The target is L-dopachrome isomerase from Embryophyta (land plants).

Target sequence: MPTLNLYTNVPVDTVVASDILKDATKAVAKIIGKPESYVMILLNGSVPIAFAGTEAPAAYGELISIGGLGPSVNGKLSSTIAEILETKLSIDCSRFYIKFYDVQRSFFGFNGSTF

Starting nanobody, numbered sequentially along the chain: QVQLVESGGGLVQTGGSLRLSCAASGRTEDVWAIGWFRQAPGKEREFVSSIILLTDITFYANSVKGRFTISRDNAKNTVYLQMNSLKAEDTAVYYCAAFGFGRSRIYRPDRYAYWGQGTQVTVSS

All the structures and binding calls here come from prediction, and none from measurement.

Would I regret ordering the nanobody with T to Q at position 58 and F to W at position 59? Probably; predicted binding gets worse. In CDR2, T58 has no steady contact, while F59 rests against the target's E83 and T87. The variant cannot be placed on the target with confidence. The larger ring may fit poorly, though either swap could be responsible. The starting sequence remains the working design.

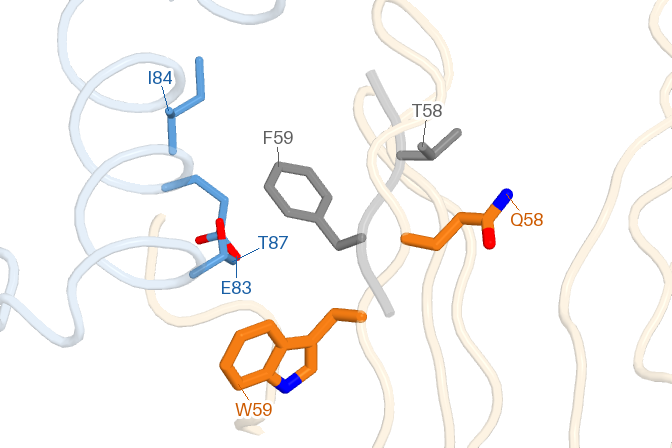
F to W at 59 and T to Q at 58 near E83, I84 and T87, with old side chains gray, new ones orange and target residues blue. Each close-up shows one of several predicted models, with close polar atoms joined by dashes; some don't hold up in repeat predictions, and the text doesn't count them.

Should L to M at position 54 with T to V at position 55 be avoided? No, the pair boosts predicted binding. In CDR2, L54 touches the target's K30 and I31, whereas M54 keeps only I31. V55 meets A27, K30 and I31 as threonine did, but trades a hydroxyl for a methyl, which plausibly suits this largely nonpolar patch. The binder's D56 also gains a backbone hydrogen bond to target K26 and a salt bridge with K30. Both swaps enter the working design.

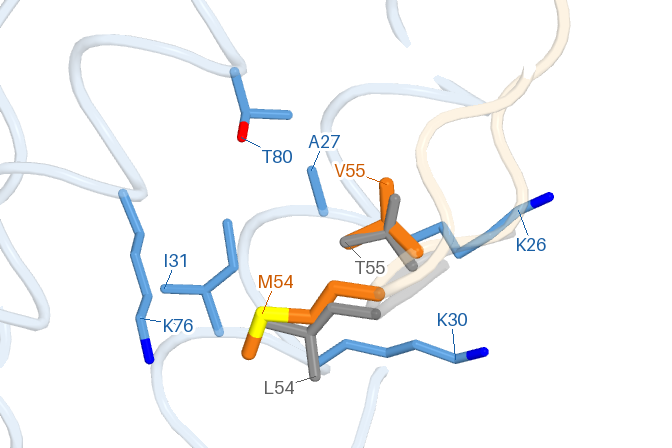
L to M at 54 and T to V at 55, with target K26, A27, K30 and I31.

Up, down, or flat: how does I to V at position 57 with T to W at position 58 affect predicted binding? Sharply down. The binder's I57 lies against target D23 and A27, and T58 has no lasting partner. With both changed, no reliable binding arrangement emerges. Shortening 57 may weaken its packing, or tryptophan may disturb the loop. Neither swap is kept.

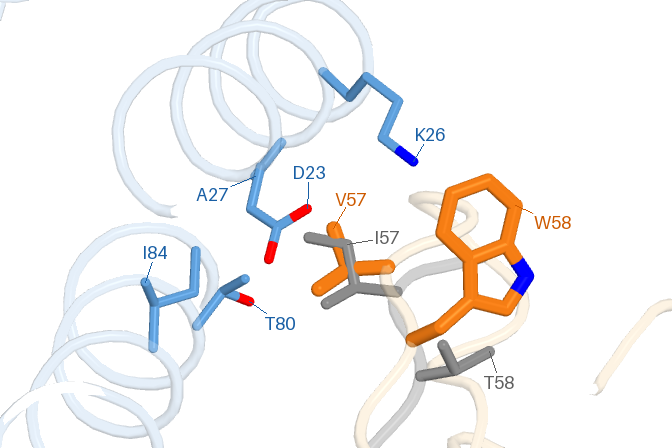
I to V at 57 and T to W at 58, with target D23, K26 and A27.

Is S to V at position 104 with R to G at position 105 an order I'd regret? No, it improves predicted binding. In CDR3, S104 reaches only the target's C93, while V104 nestles among S79, A82, E83 and C93. Glycine gives up arginine's salt bridges with target E86 and D92 and its contact with C93, but retains the backbone hydrogen bond to E83. Broader nonpolar packing may outweigh the lost charge pairs, or glycine may let the loop settle better. Both swaps carry forward.

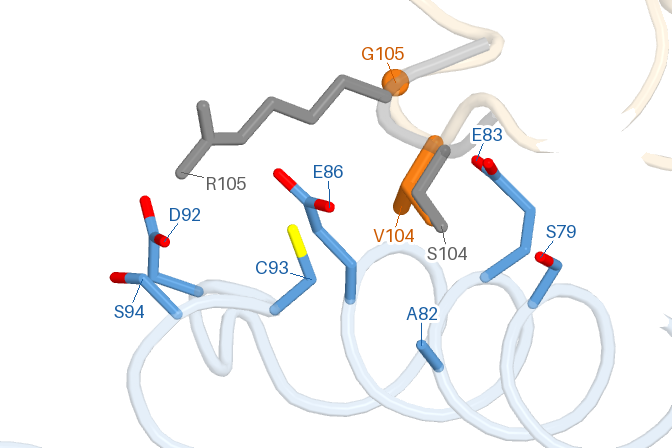
S to V at 104 and R to G at 105, with target S79, A82, E83, E86, D92 and C93.

Should F to R at position 99 be avoided? No, it gives predicted binding a large boost. F99, in CDR3, has no steady target contact, and R99 only grazes the target's E83. Elsewhere, binder M54 gains contact with target K76 and binder F101 with S79, while framework K65 comes near the like-charged target K88. These contacts hardly explain so large a gain, though a positive charge near acidic E83 may help. R99 joins the working design.

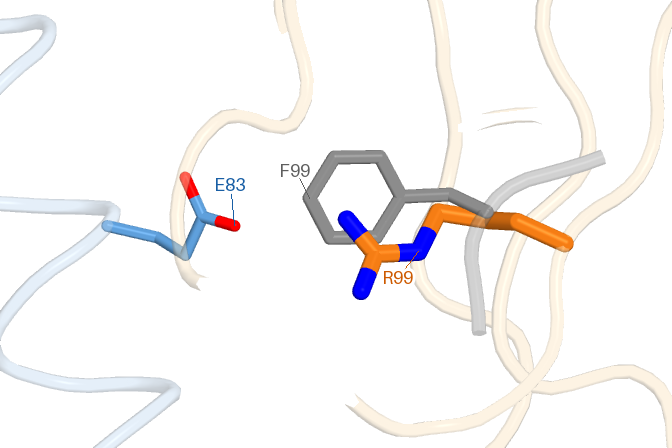
F to R at 99, with target E83.

Up, down, or flat: what do V to I at position 104 and I to V at position 106 do to predicted binding? Down. I104 adds the target's S79 and E86 to valine's contacts with A82, E83 and C93. V106 preserves isoleucine's packing and backbone hydrogen bond with E83. Binder I52 also gains contact with E83, and binder R99 forms a salt bridge to it. The contacts leave the decline unexplained, and the working design stays as it is.

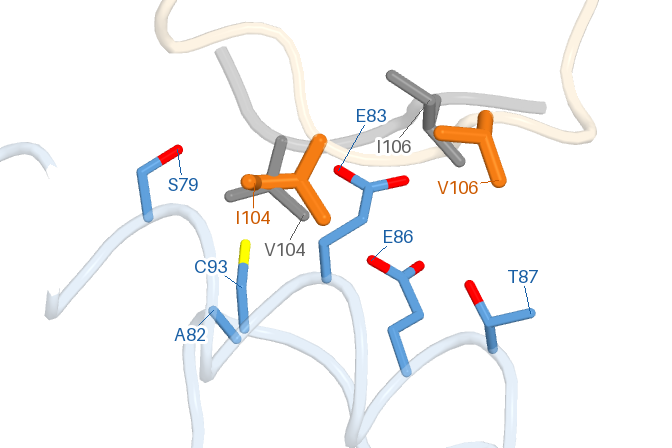
V to I at 104 and I to V at 106, with target S79, A82, E83, E86 and C93.

Would I regret ordering V to A at position 104 with G to S at position 105? Very likely; predicted binding gets far worse. Alanine loses valine's hold on the target's A82 and C93 and merely brushes E83. Serine hydrogen-bonds to target E86, but glycine's backbone bond to E83 disappears. Lost packing and a shifted backbone could both contribute, and new contacts from binder I52 and R99 to E83 do not compensate. The variant is set aside.

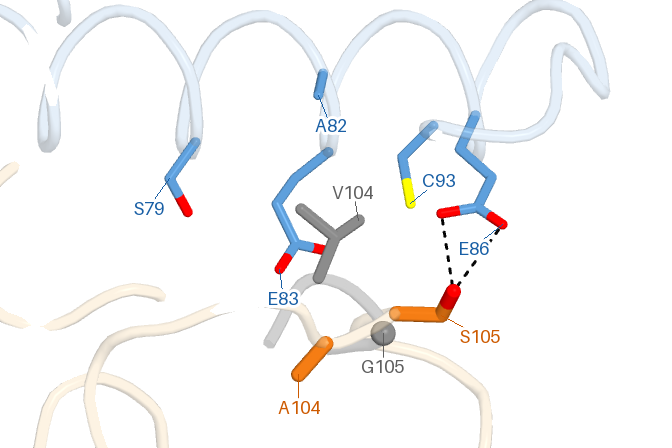
V to A at 104 and G to S at 105, with target A82, E83, E86 and C93.

Should I to T at position 52 with F to W at position 101 be avoided? Yes, predicted binding drops steeply. The binder's I52 lightly touches target T80, and threonine has no steady contact. W101 keeps phenylalanine's contact with target K76 but loses S79. Binder W32 leaves K76 for T80 and E83, and binder I57 loses target A27. The bigger ring may displace its neighbors, though the swap at 52 could matter too. Both are dropped.

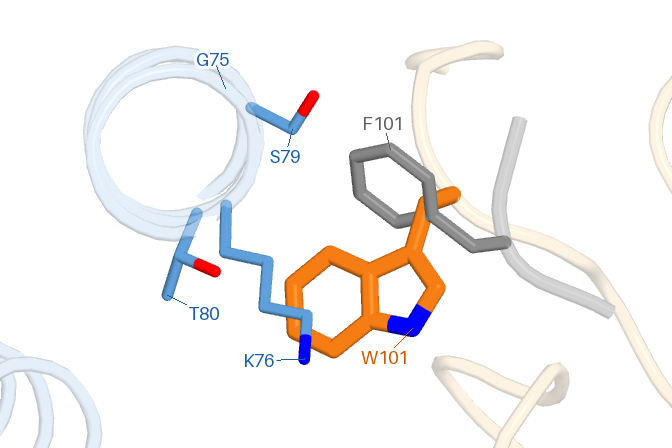
F to W at 101, with target G75, K76, S79 and T80.

Up, down, or flat: how does I to D at position 57 affect predicted binding? Far down. Isoleucine lies across the target's D23, K26 and A27, and the aspartate variant has no dependable docked structure. This lone swap removes nonpolar surface and would put a negative charge near D23, both likely costs. The working design keeps I57.

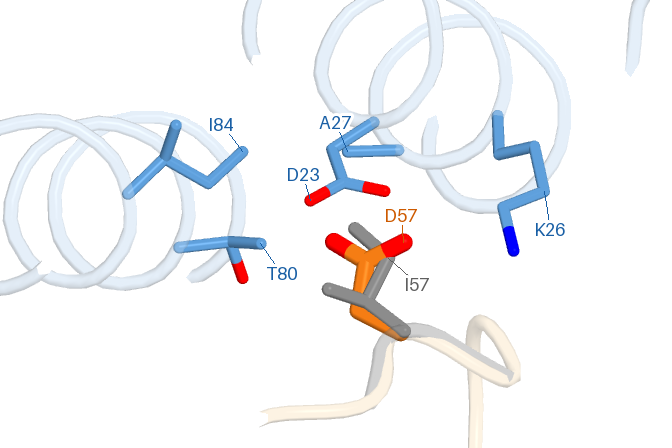
I to D at 57, laid onto the earlier design's pose, with target D23, K26 and A27.

Is W to L at position 32 something I'd regret ordering? Very likely; predicted binding is much worse. This CDR1 tryptophan leans on the target's K76, whereas leucine only skims S79 and T80. The binder also loses the D56 backbone bond to target K26, the I57 contact with A27 and the F59 contact with E83, despite small additions around R99 and V104. The broad ring seems to help seat CDR2 as well as covering the lysine's carbon chain. W32 stays.

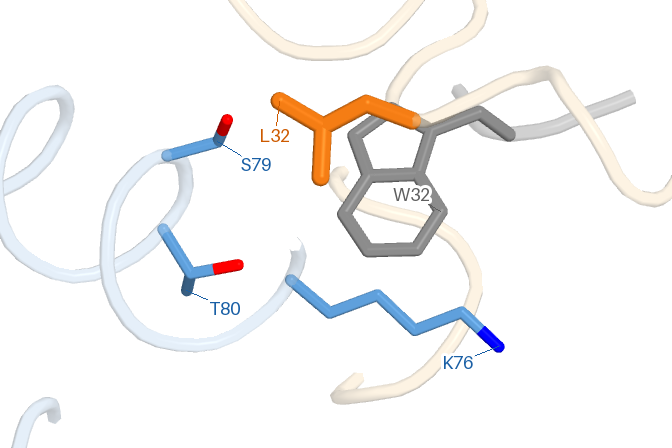
W to L at 32, with target K76, S79 and T80.

Should I to Y at position 57 with G to H at position 105 be avoided? Yes, predicted binding falls heavily. The swaps replace the side chain against target D23, K26 and A27 and the glycine whose backbone bonds to target E83. The variant's position on the target becomes uncertain. Tyrosine may be too bulky, or histidine may alter the loop's shape. Neither is adopted.

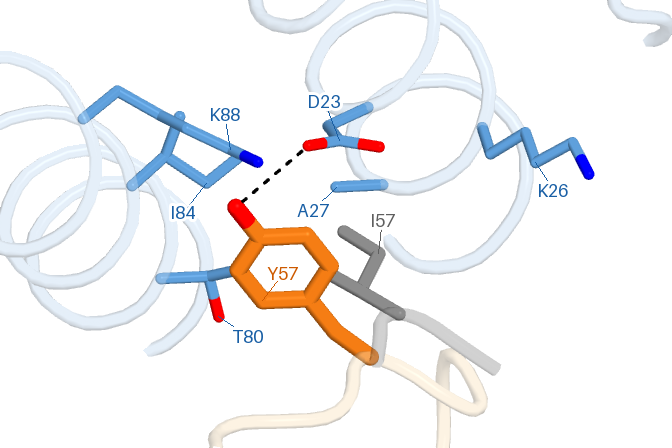
I to Y at 57, with target D23, K26 and A27.

Up, down, or flat: how does predicted binding respond to V to E at position 55 with D to Y at position 56? Steeply down. Glutamate keeps valine's contact with target K30 but loses A27 and I31. Tyrosine only glances off target K26, without aspartate's backbone bond. Binder M54 loses target I31 and K76, and binder W32 loses K76 too. Although lysines lie nearby, this patch seems to prefer a nonpolar side chain at 55 to an acid. The working design is unchanged.

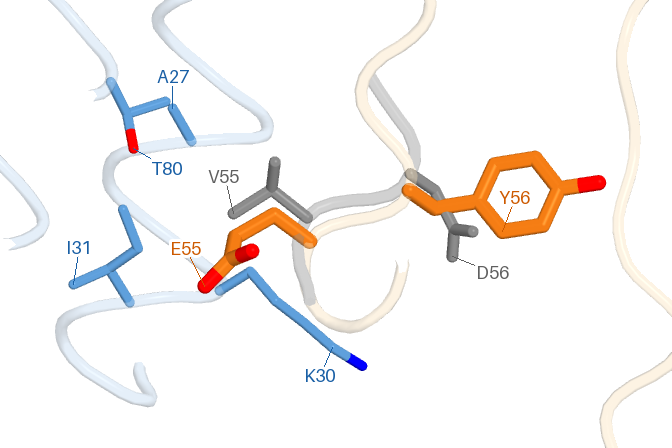
V to E at 55 and D to Y at 56, with target A27, K30 and I31.

Would I regret ordering F to Q at position 101 with V to N at position 104? Very likely; predicted binding gets much worse. Q101 still touches target K76 and replaces phenylalanine's packing against S79 with a hydrogen bond. N104 bonds to the S79 backbone and keeps valine's contacts with E83 and C93, but loses A82. Binder W32 and V55 also lose target K76 and K30, respectively. The new bonds probably fail to repay the removal of these amides from water. Both swaps are discarded.

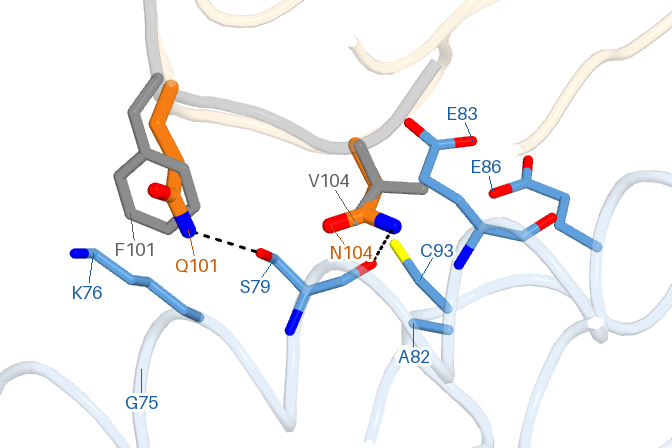
F to Q at 101 and V to N at 104, with target K76, S79, A82, E83 and C93.

Should F to L at position 59 with G to T at position 102 be avoided? Yes, predicted binding drops a long way. Leucine keeps phenylalanine's contact with target T87 but loses E83, while T102, like glycine, only brushes S79. Binder Y107 loses its hydrogen bond to target E86. Binder R99 again pairs with E83, so that salt bridge is no guarantee of improvement. The missing ring may matter, though its effect is not isolated. The variant is left behind.

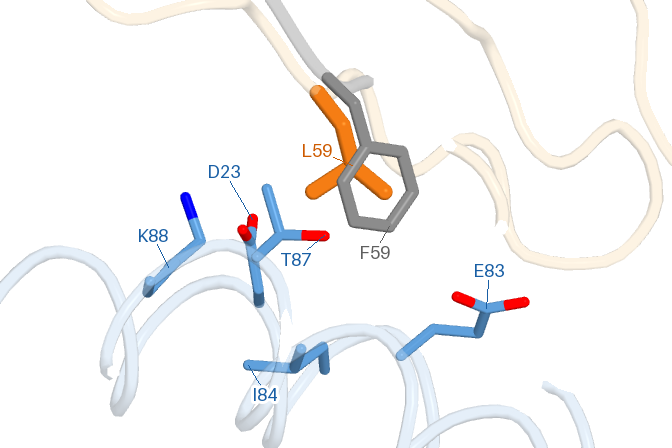
F to L at 59, with target E83, I84 and T87.

Up, down, or flat: what happens to predicted binding with I to K at position 57 and I to Y at position 106? Far down. I57 covers target D23, K26 and A27, while I106 contacts target E83 through packing and a backbone bond. The variant yields no trustworthy complex. Lysine might pair with D23, but could also repel K26, and tyrosine may crowd E83. Both isoleucines stay.

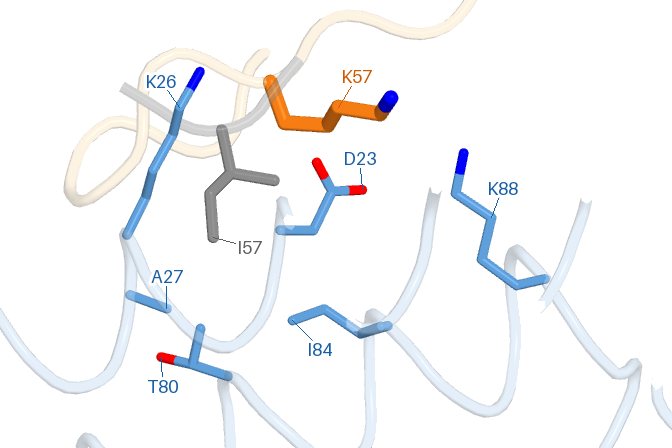
I to K at 57, with target D23, K26 and A27.

Is F to L at position 59 with G to L at position 105 an order I'd regret? Very likely; predicted binding is far worse. Both original residues engage target E83, F59 through packing and G105 through its backbone, and the variant cannot be docked convincingly. The earlier L59 variant still docked, which hints that leucine at 105 adds to the damage. Neither swap carries forward.

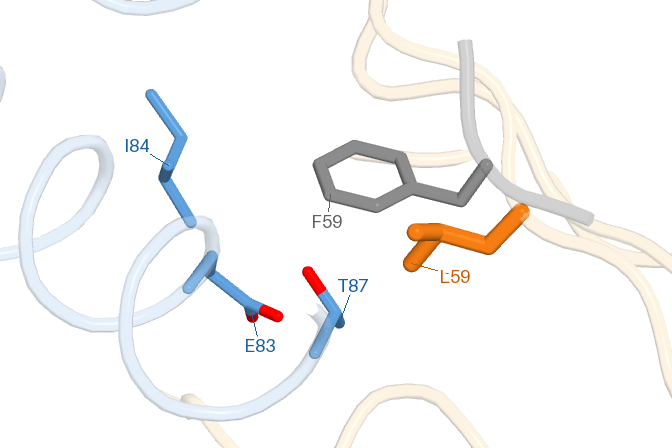
F to L at 59, with target E83, I84 and T87.

Should Y to H at position 107 be avoided? Not necessarily; it is predicted to be about neutral. In CDR3, tyrosine both rests on target E86 and hydrogen-bonds to it. Histidine keeps only the packing, suggesting that the bond adds little here. The working design retains Y107.

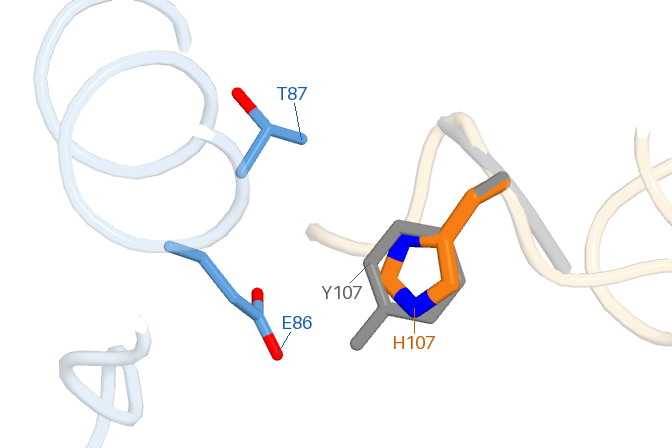
Y to H at 107, with target E86 and T87.

The best design overall carries M54, V55, R99, V104 and G105. It has a confidently modelled interface and is predicted to bind far better than the start.

Final sequence: QVQLVESGGGLVQTGGSLRLSCAASGRTEDVWAIGWFRQAPGKEREFVSSIILMVDITFYANSVKGRFTISRDNAKNTVYLQMNSLKAEDTAVYYCAARGFGRVGIYRPDRYAYWGQGTQVTVSS

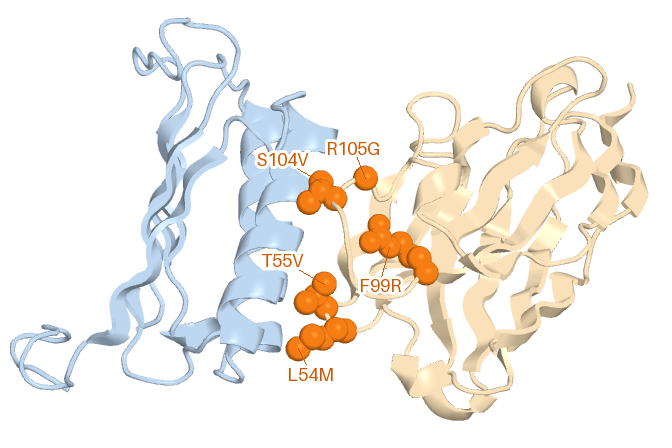
The whole final complex, with the target pale blue, the binder pale orange and side chains that differ from the start as orange spheres.

What does this target want from a binder? The predictions favor mostly nonpolar side chains laid against two helices. On the helix spanning target D23 to I31, they favor binder M54, V55 and I57, with the D56 backbone bonded to target K26. Every variant that changes I57 loses its defined placement, although only aspartate is tried alone.

On the other helix, they favor the binder's aromatic W32 and F101 against target K76, and F59 against E83 and T87. Binder V104 covers target A82, E83 and nearby C93, while the backbones of binder G105 and I106 bond to E83. Arginine is strongly favored over phenylalanine at binder position 99 despite little direct contact, and 107 accepts either tyrosine or histidine.

The predictions discourage shrinking W32, putting charges at 55 or 57, resizing the rings at 59 and 101, and replacing V104 or G105, though most of that evidence comes from paired swaps. Extra hydrogen bonds and salt bridges do not make up for disturbed packing in these variants.